The target is the ArnR1-like winged helix-turn-helix domain-containing protein from Methanomicrobiales.

Target sequence: MSGRRTAFEIYWEILVFCRTPQSFTAIINRCDLNSKTGQEYLRFLVEKGYIVEVAEGDRIRYVATERAGEYTALFSSLYRKLFDAPPRFKL

Starting nanobody, which is the first reference: QVQLQESGGGLVQPGGSLRLSCAASGDINEYDTMGWYRQSPGKQRELVATISSNGRTLHVYSVKGRFTISRENAKNAWYLQMNSLKPEDTGVYYCHAQDRSDVESWGQGTQVTVSS

Structure prediction before any mutation:
Amino acid sequence: MSGRRTAFEIYWEILVFCRTPQSFTAIINRCDLNSKTGQEYLRFLVEKGYIVEVAEGDRIRYVATERAGEYTALFSSLYRKLFDAPPRFKL
Amino acid sequence: QVQLQESGGGLVQPGGSLRLSCAASGDINEYDTMGWYRQSPGKQRELVATISSNGRTLHVYSVKGRFTISRENAKNAWYLQMNSLKPEDTGVYYCHAQDRSDVESWGQGTQVTVSS
Repeated sequence: MSGRRTAFEIYWEILVFCRTPQSFTAIINRCDLNSKTGQEYLRFLVEKGYIVEVAEGDRIRYVATERAGEYTALFSSLYRKLFDAPPRFKL
Repeated sequence: QVQLQESGGGLVQPGGSLRLSCAASGDINEYDTMGWYRQSPGKQRELVATISSNGRTLHVYSVKGRFTISRENAKNAWYLQMNSLKPEDTGVYYCHAQDRSDVESWGQGTQVTVSS
């Protein structure tokens, strides 16, 4: 727990960061993920409708959806009840 | 609070075109992001396209090459040109804006129906 994030904390970090459009590289750097792990998390979030892929010209960007807002609100509430503090980015 | 009003929706055959307009009561130069969302029956509202204050545009891949977002500061408005319309594009289209303080504004929605 103290040294490693759960998957739910990593989802929270990605979804908060992607409130503005982000590249894949920016996401893995901000959320401290390797390329393989980052692809797996993003694939899951896209499949579940929490992230949408958008085109900026020929470039791919990732943007959190309205459904992501429901997740981050619920997660933050639960996190505060358990830890008496808001969730925070690792980095 | 800024009010947004959509216009230009309607019934069109597959392959047809429509142009949606969003008129804002406030100064659109104060928005960071202006956009369009759509909602099909029984589904969640989804992003279609955005245009930022610096003119950068984003489109979801399902509409890339068919839809074009644009803005016209002189008319205090932004637009969605929809070409090559498909039945899957049917839904209520909402304009949306977010200012520098992250305050969001939504229009009332305009119906777009693509049916033969």

Every structure and every outcome here is computed: a model's scoring of its own predicted interface, not a laboratory assay, decides whether a variant ranks higher or lower. Residues are numbered sequentially along each chain.

## D102T

What happens when an acidic side chain in CDR3 gives way to a small, neutral, polar one? In the reference, the binder's Asp102 has no steady contact with the target, so D102T seems to have little to disturb.

Yet the variant ranks far lower, and the reference stays. The model no longer places the nanobody with confidence, so there are no new contacts to read. The old contacts don't explain the result either.

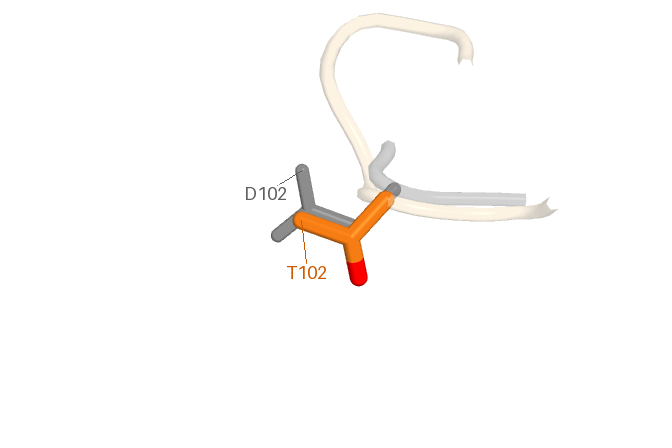
The D102T substitution overlaid on the earlier pose, with the old side chain in gray and the new one in orange; no target residue is close enough to appear in blue. Here and below, any dashes link polar atoms that lie close in one sampled model; only those that persist from model to model count as bonds in the text.

## L58F

Can a larger, aromatic side chain do more in CDR2? The binder's Leu58 rests against Pro21, Val54 and Glu56 of the target, and L58F keeps the position nonpolar while adding bulk.

This variant ranks far lower than the reference, which is kept. No reliable placement remains. Perhaps the extra size is poorly tolerated here, though that is only an inference.

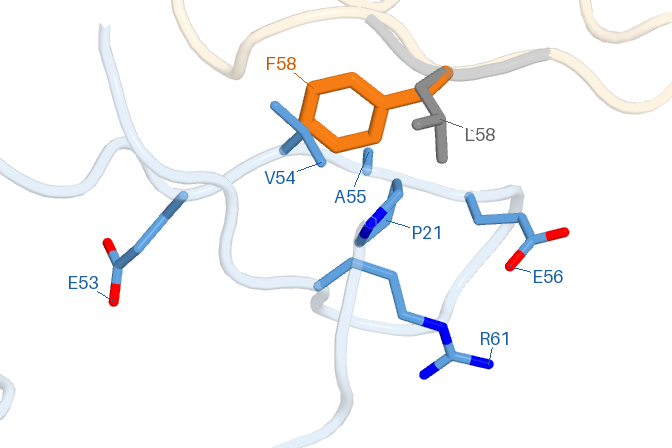
L58F overlaid on the earlier pose, near target residues Pro21, Val54 and Glu56.

## Q98M

What if a polar CDR3 residue becomes nonpolar? Gln98 of the binder makes no steady contact with the target, and Q98M swaps its amide for a flexible, sulfur-containing chain.

The two designs rank about level, so the reference is unchanged. Met98 finds no steady contact either, which fits the lack of any clear effect.

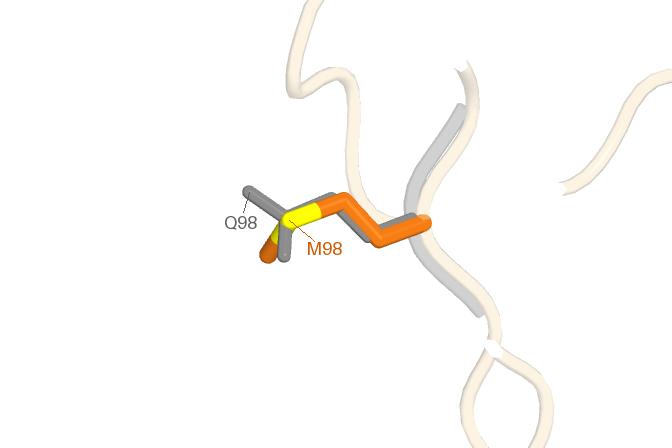
The Q98M substitution in CDR3, with no target residue close enough to be drawn.

## L58I

If Phe is a big change at position 58, what about a subtle one? L58I replaces the Leu that touches the target's Pro21, Val54 and Glu56 with a residue of the same composition, branched differently.

The variant ranks far lower, and the reference remains. Again the predicted placement is lost. Being nonpolar and of similar size is evidently not enough; side-chain shape may matter, but the contacts don't settle it.

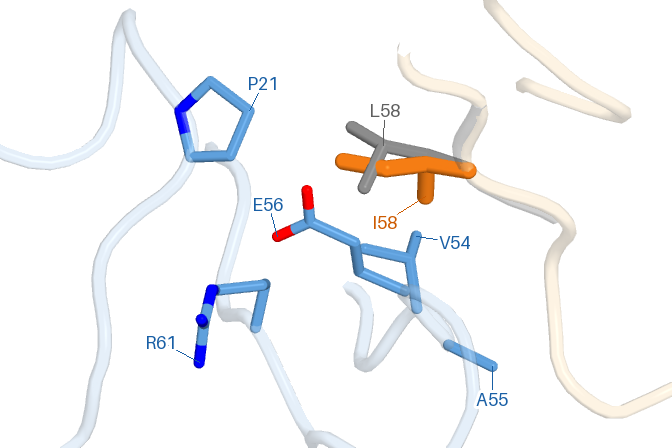
L58I overlaid on the earlier pose, near target residues Pro21, Val54 and Glu56.

## R56L

Does a CDR2 arginine matter if it only grazes the target? The binder's Arg56 sits beside the target's Glu56 with slight contact, and R56L removes its positive charge.

The answer is a much lower rank, with the reference kept. The model offers no dependable pose. Losing a positive charge near an acidic residue may contribute, since Leu cannot pair with Glu.

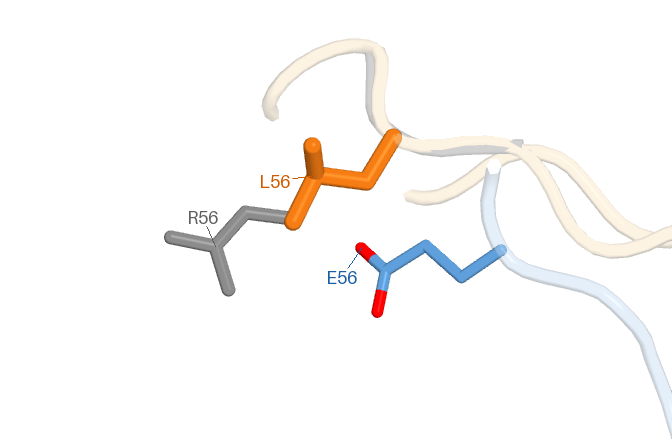
R56L overlaid on the earlier pose, beside the target's Glu56.

## R56K

Then is positive charge all that this position needs? R56K keeps the charge next to the target's Glu56, which the binder's Arg56 touches only lightly, but carries it on a different side chain.

It is not enough in this prediction: the variant ranks far lower, and the reference stands. Confidence in the placement disappears once more. Charge alone does not replace Arg, and the slight original contact does not show why.

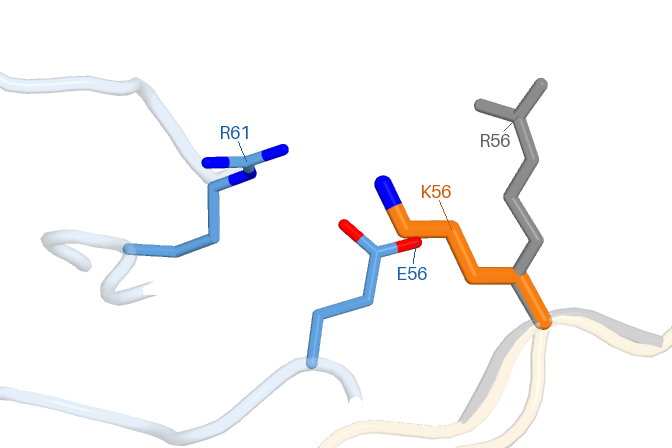
R56K overlaid on the earlier pose, near target residues Glu56 and Arg61.

## R56F, T57S

Could an aromatic ring take over from Arg56 if its neighbor shrinks too? R56F removes the charge that lies near the target's Glu56, while T57S trims a binder residue that lightly meets the target's Ala55 and Glu56.

Together they rank far lower, leaving the reference in place. No trustworthy interface is predicted. Phe cannot offer Glu56 an opposite charge, a plausible handicap, but the pair does not show how much each substitution contributes.

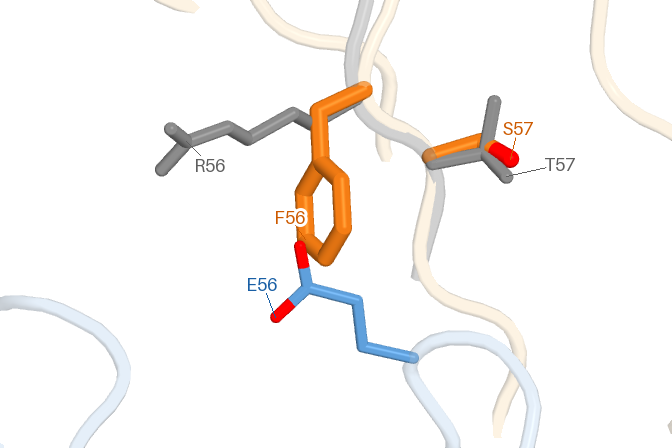
R56F and T57S overlaid on the earlier pose, near the target's Glu56.

## T57H

What does the neighboring position do on its own? The binder's Thr57, in CDR2, lightly meets Ala55 and Glu56 of the target, and T57H puts a larger, ring-bearing side chain there.

The variant ranks lower, though not as drastically as many swaps can, and the reference is retained. His57 makes the same light contacts with Ala55 and Glu56, so the contacts give no clear reason for the drop.

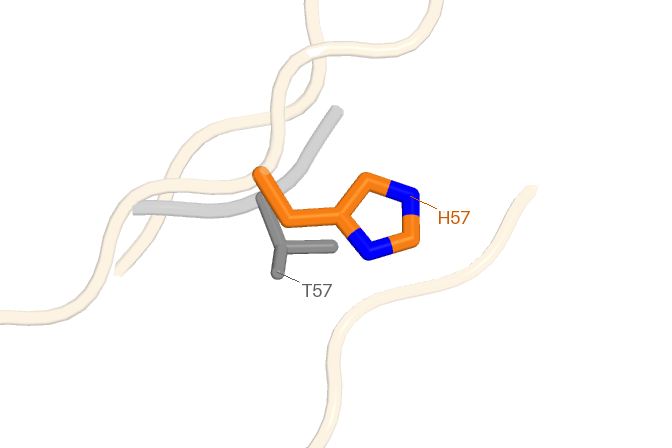
The T57H substitution in CDR2, with no target residue close enough to be drawn.

## L58R, H59R

Would two positive charges help beside an acidic residue? Leu58 touches the target's Pro21, Val54 and Glu56, while His59 forms a backbone-to-backbone hydrogen bond with Ala55. L58R and H59R make both binder side chains long and charged.

The double variant ranks far lower, and the reference holds. Its placement is not confidently predicted. Arg suits Glu56 but is a poor match for nonpolar Pro21 and Val54, which may be part of the cost; the two substitutions cannot be separated.

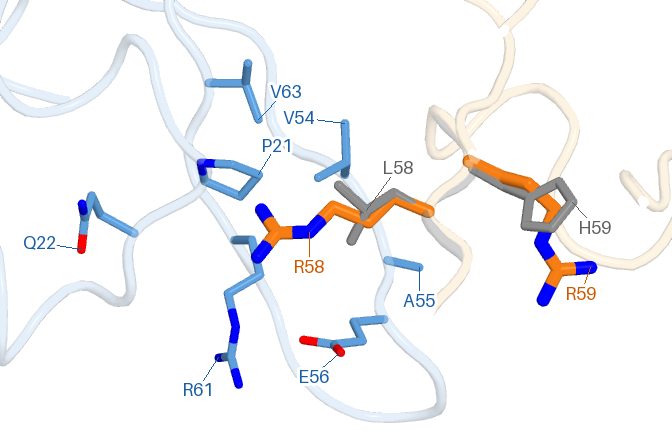
L58R and H59R overlaid on the earlier pose, near target residues Pro21, Val54, Ala55 and Glu56.

## L58A, E104D

What if position 58 is made smaller instead? L58A cuts back the side chain that meets Pro21, Val54 and Glu56. Alongside it, E104D shortens an acidic CDR3 residue that has no steady contact with the target.

This variant ranks higher and becomes the new reference, carrying both substitutions. Ala58 keeps only Val54, and Asp104 still touches nothing steadily, but the binder's Asp102 now forms a salt bridge with the target's Arg19. A smaller residue may ease the fit in CDR2, although the substitutions came together and neither can claim the gain.

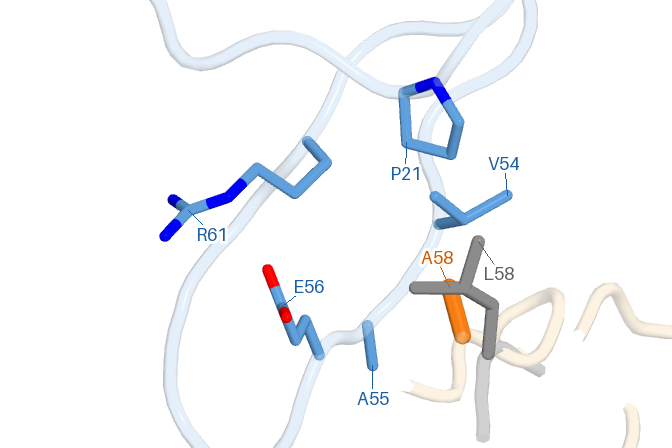
The L58A substitution, near target residues Pro21, Val54 and Glu56.

## R56K, T57H

Does the new reference accept changes that the old one did not? Here the binder's Arg56 forms a salt bridge with the target's Glu56, despite the like charge of Arg61 nearby, and Thr57 lightly meets Ala55 and Glu56. R56K and T57H change both.

The pair ranks far lower, so the reference is not replaced. Lys56 still rests on Glu56 but without the salt bridge, and the one between the binder's Lys64 and the target's Asp58 is gone too. His57 touches what Thr57 did, while Ala58 gains contact with Glu56. Weaker charge pairing is a likely factor, though the blame cannot be divided.

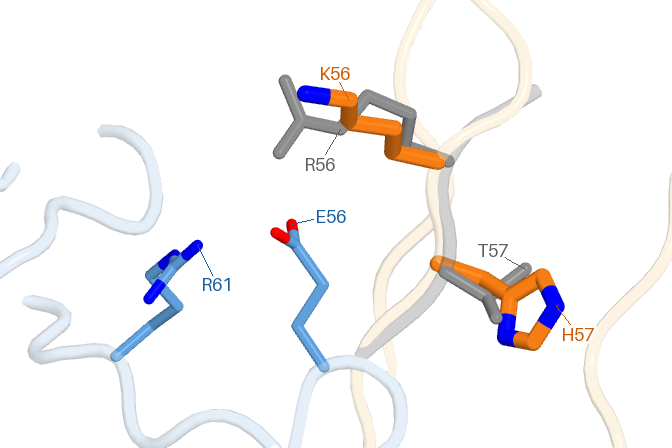
R56K and T57H, near target residues Glu56 and Arg61.

## T33L

Can CDR1 contribute more? The binder's Thr33 only skims the target's Thr20, and T33L replaces a small polar side chain with a larger nonpolar one.

The variant ranks higher, and T33L joins the reference. Leu33 settles against both Thr20 and Pro21. A greasy side chain is a natural partner for proline, which probably helps.

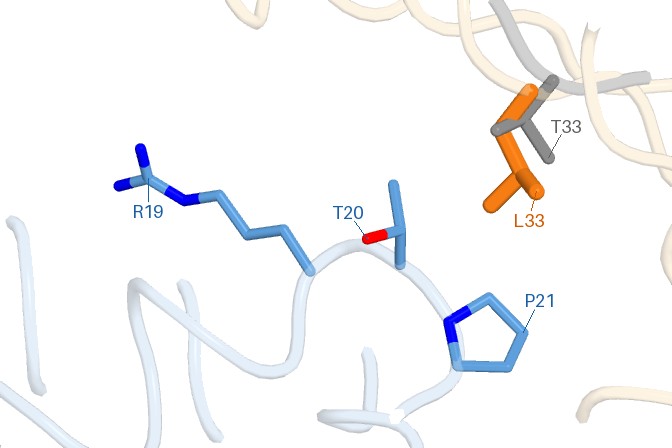
The T33L substitution in CDR1, near target residues Arg19, Thr20 and Pro21.

## A58W

With Ala58 touching only Val54, is there room for something much bigger? A58W places the largest natural side chain at this CDR2 position.

It ranks far lower, and the reference is kept. The nanobody adopts a different pose, in which Trp58 lies against the target's Val52 rather than Val54. Its bulk is probably incompatible with the earlier arrangement.

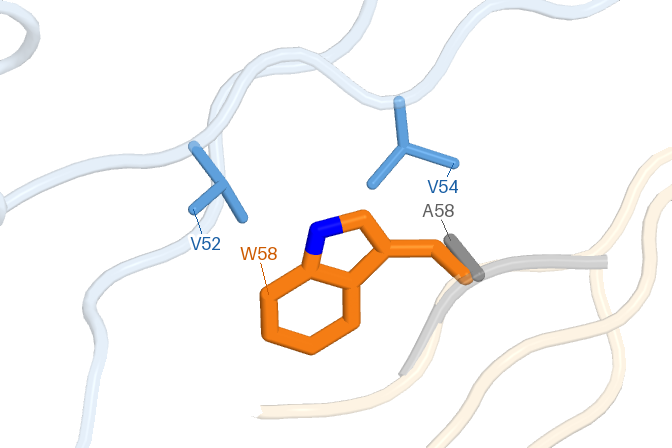
A58W with the old binder laid onto the new pose, near target residues Val52 and Val54.

## T50Q, R56P

What if one CDR2 residue grows while another loses its charge? The binder's Thr50 lightly meets the target's Pro21, and Arg56 both rests on and forms a salt bridge with Glu56, close to Arg61. T50Q lengthens the first; R56P replaces the second with a rigid, uncharged residue.

Together they rank far lower, and the reference does not move. The model cannot settle on a placement. Proline cannot form the salt bridge, a likely loss, but T50Q may also play a part.

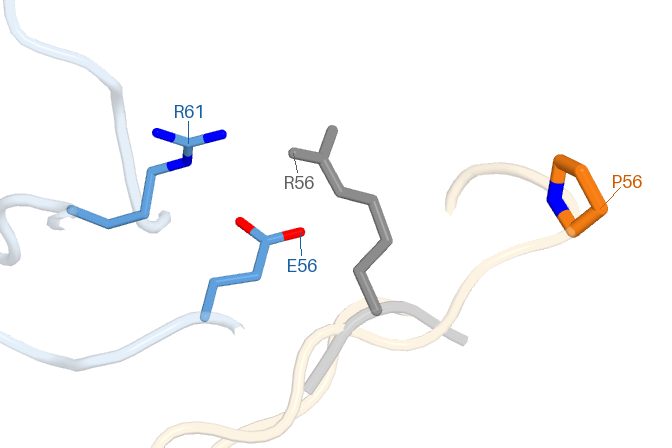
The R56P substitution overlaid on the earlier pose, near target residues Glu56 and Arg61.

## D102V

How much does the salt bridge in CDR3 matter? In this reference, the binder's Asp102 touches and pairs with the target's Arg19. D102V removes the charge but leaves a compact, nonpolar side chain.

The rank is about level, and the reference keeps Asp102. Val102 still rests against Arg19 without the salt bridge. Perhaps that remaining contact compensates for the lost charge pairing.

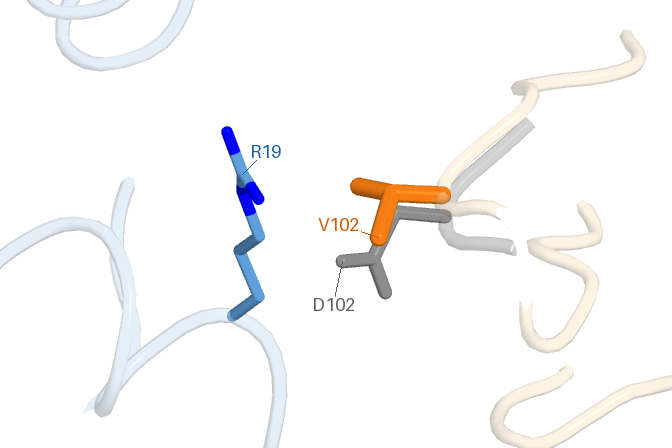
The D102V substitution in CDR3, near the target's Arg19.

## Q98M

Could a familiar substitution behave differently in a changed background? The binder's Gln98 now grazes the target's Arg19 and Thr20, where in the starting design it had no steady contact. Q98M is put to the new reference.

This time the variant ranks higher, and Met98 is carried forward. It sits more firmly against Arg19, although the light touch on Thr20 is no longer listed. The flexible, nonpolar chain may make better use of the nearby surface.

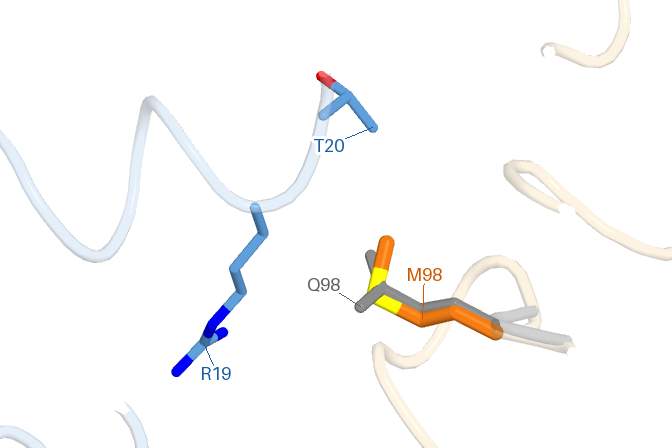
The Q98M substitution, near target residues Arg19 and Thr20.

## A58Y

Might an aromatic side chain with a polar hydroxyl suit position 58? The binder's Ala58 rests against the target's Val54, and A58Y adds both a ring and a hydroxyl.

The variant ranks far lower, and the reference remains. The pose changes, with Tyr58 against Val52 instead of Val54. Bulk is again the likely difficulty, and the hydroxyl does not rescue it.

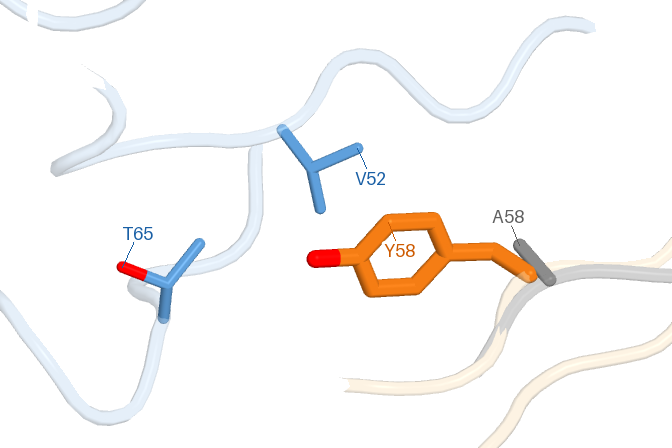
A58Y with the old binder laid onto the new pose, near target residues Val52 and Thr65.

## L33I, R56L

What if one nonpolar residue is reshaped while a charged one becomes nonpolar? The binder's Leu33 rests against the target's Pro21, and Arg56 holds its salt bridge with Glu56, near Arg61. L33I and R56L alter both loops.

The pair ranks far lower, and the reference is unchanged. Ile33 meets Thr20 and Pro21, but Leu56 only brushes Glu56, and the pose shifts. The lost charge pairing is a reasonable suspect; the test does not isolate it.

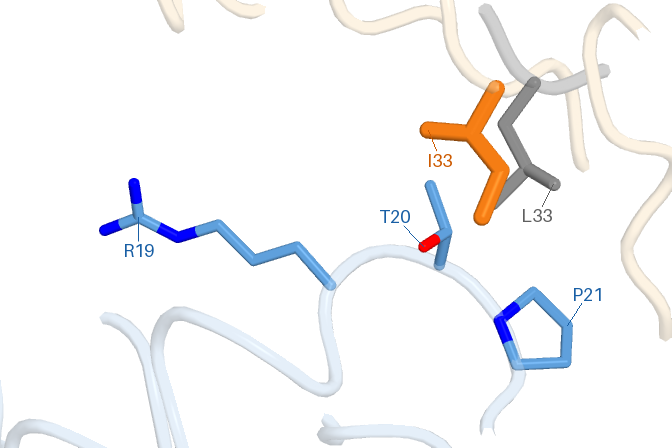
The L33I substitution, near target residues Arg19, Thr20 and Pro21.

## N29S, A58Q

Can position 58 take a polar side chain? A58Q swaps the small residue resting on the target's Val54 for a longer one with an amide. N29S accompanies it in CDR1, where the binder's Asn29 has no steady target contact.

The double variant ranks far lower, so the reference stays. No confident placement survives. A longer, polar residue may suit Val54 poorly, but N29S was changed at the same time.

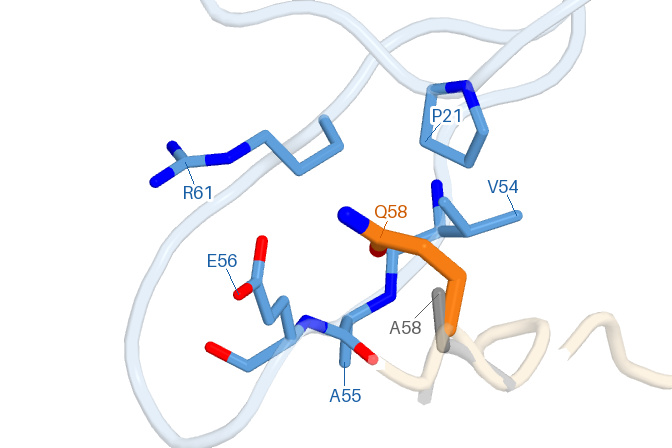
The A58Q substitution overlaid on the earlier pose, near target residues Pro21, Val54 and Glu56.

## What this target wants from a binder

The best design overall is the reference carrying L58A, E104D, T33L and Q98M. It ranks far higher than the starting nanobody, with a confidently predicted interface; whether it actually binds is unknown.

Best design: QVQLQESGGGLVQPGGSLRLSCAASGDINEYDLMGWYRQSPGKQRELVATISSNGRTAHVYSVKGRFTISRENAKNAWYLQMNSLKPEDTGVYYCHAMDRSDVDSWGQGTQVTVSS

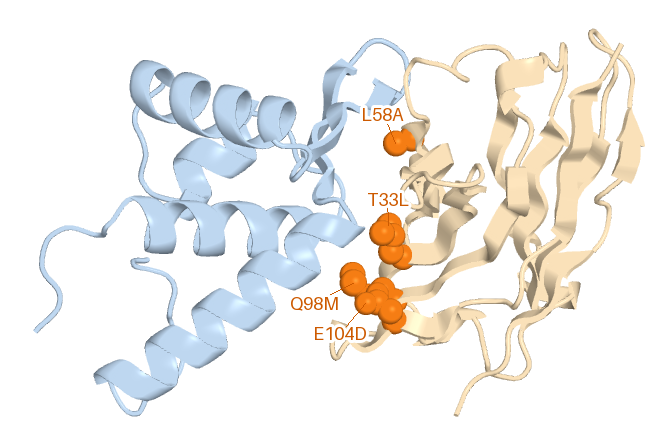
The whole complex, with the target in pale blue, the binder in pale orange and the side chains that differ from the start as orange spheres.

The predictions favor a small residue at binder position 58, facing the target's Val54. Ala is the best found, though it arrived with E104D. Phe and Ile fail in place of the original Leu, Trp and Tyr fail in place of Ala, and Arg and Gln fail in paired tests.

Position 56 favors Arg, opposite the target's Glu56. Lys and Leu fail alone in the starting design, and every later pair that replaces this Arg also ranks far lower. A positive charge looks useful but insufficient. Next door, Thr57 is preferred to His.

Nonpolar side chains are favored at two edges of the site: Leu33 against Pro21, and Met98 against Arg19, the latter helping only in the later background. Position 102 is less clear. Thr ranks far lower in the starting design, yet Val later matches Asp, so the salt bridge with Arg19 does not appear essential.

Around these lies a framework that no variant tests: the binder's Arg45 pairs with Glu66, Lys64 with Asp58, and Tyr61 covers Glu53, Val54 and Ala55. The His59 backbone also bonds to Ala55, and its one substitution came in a failed pair. Keeping these contacts is the cautious choice. What the predictions advise against is bulk at position 58 and any tested replacement for Arg56.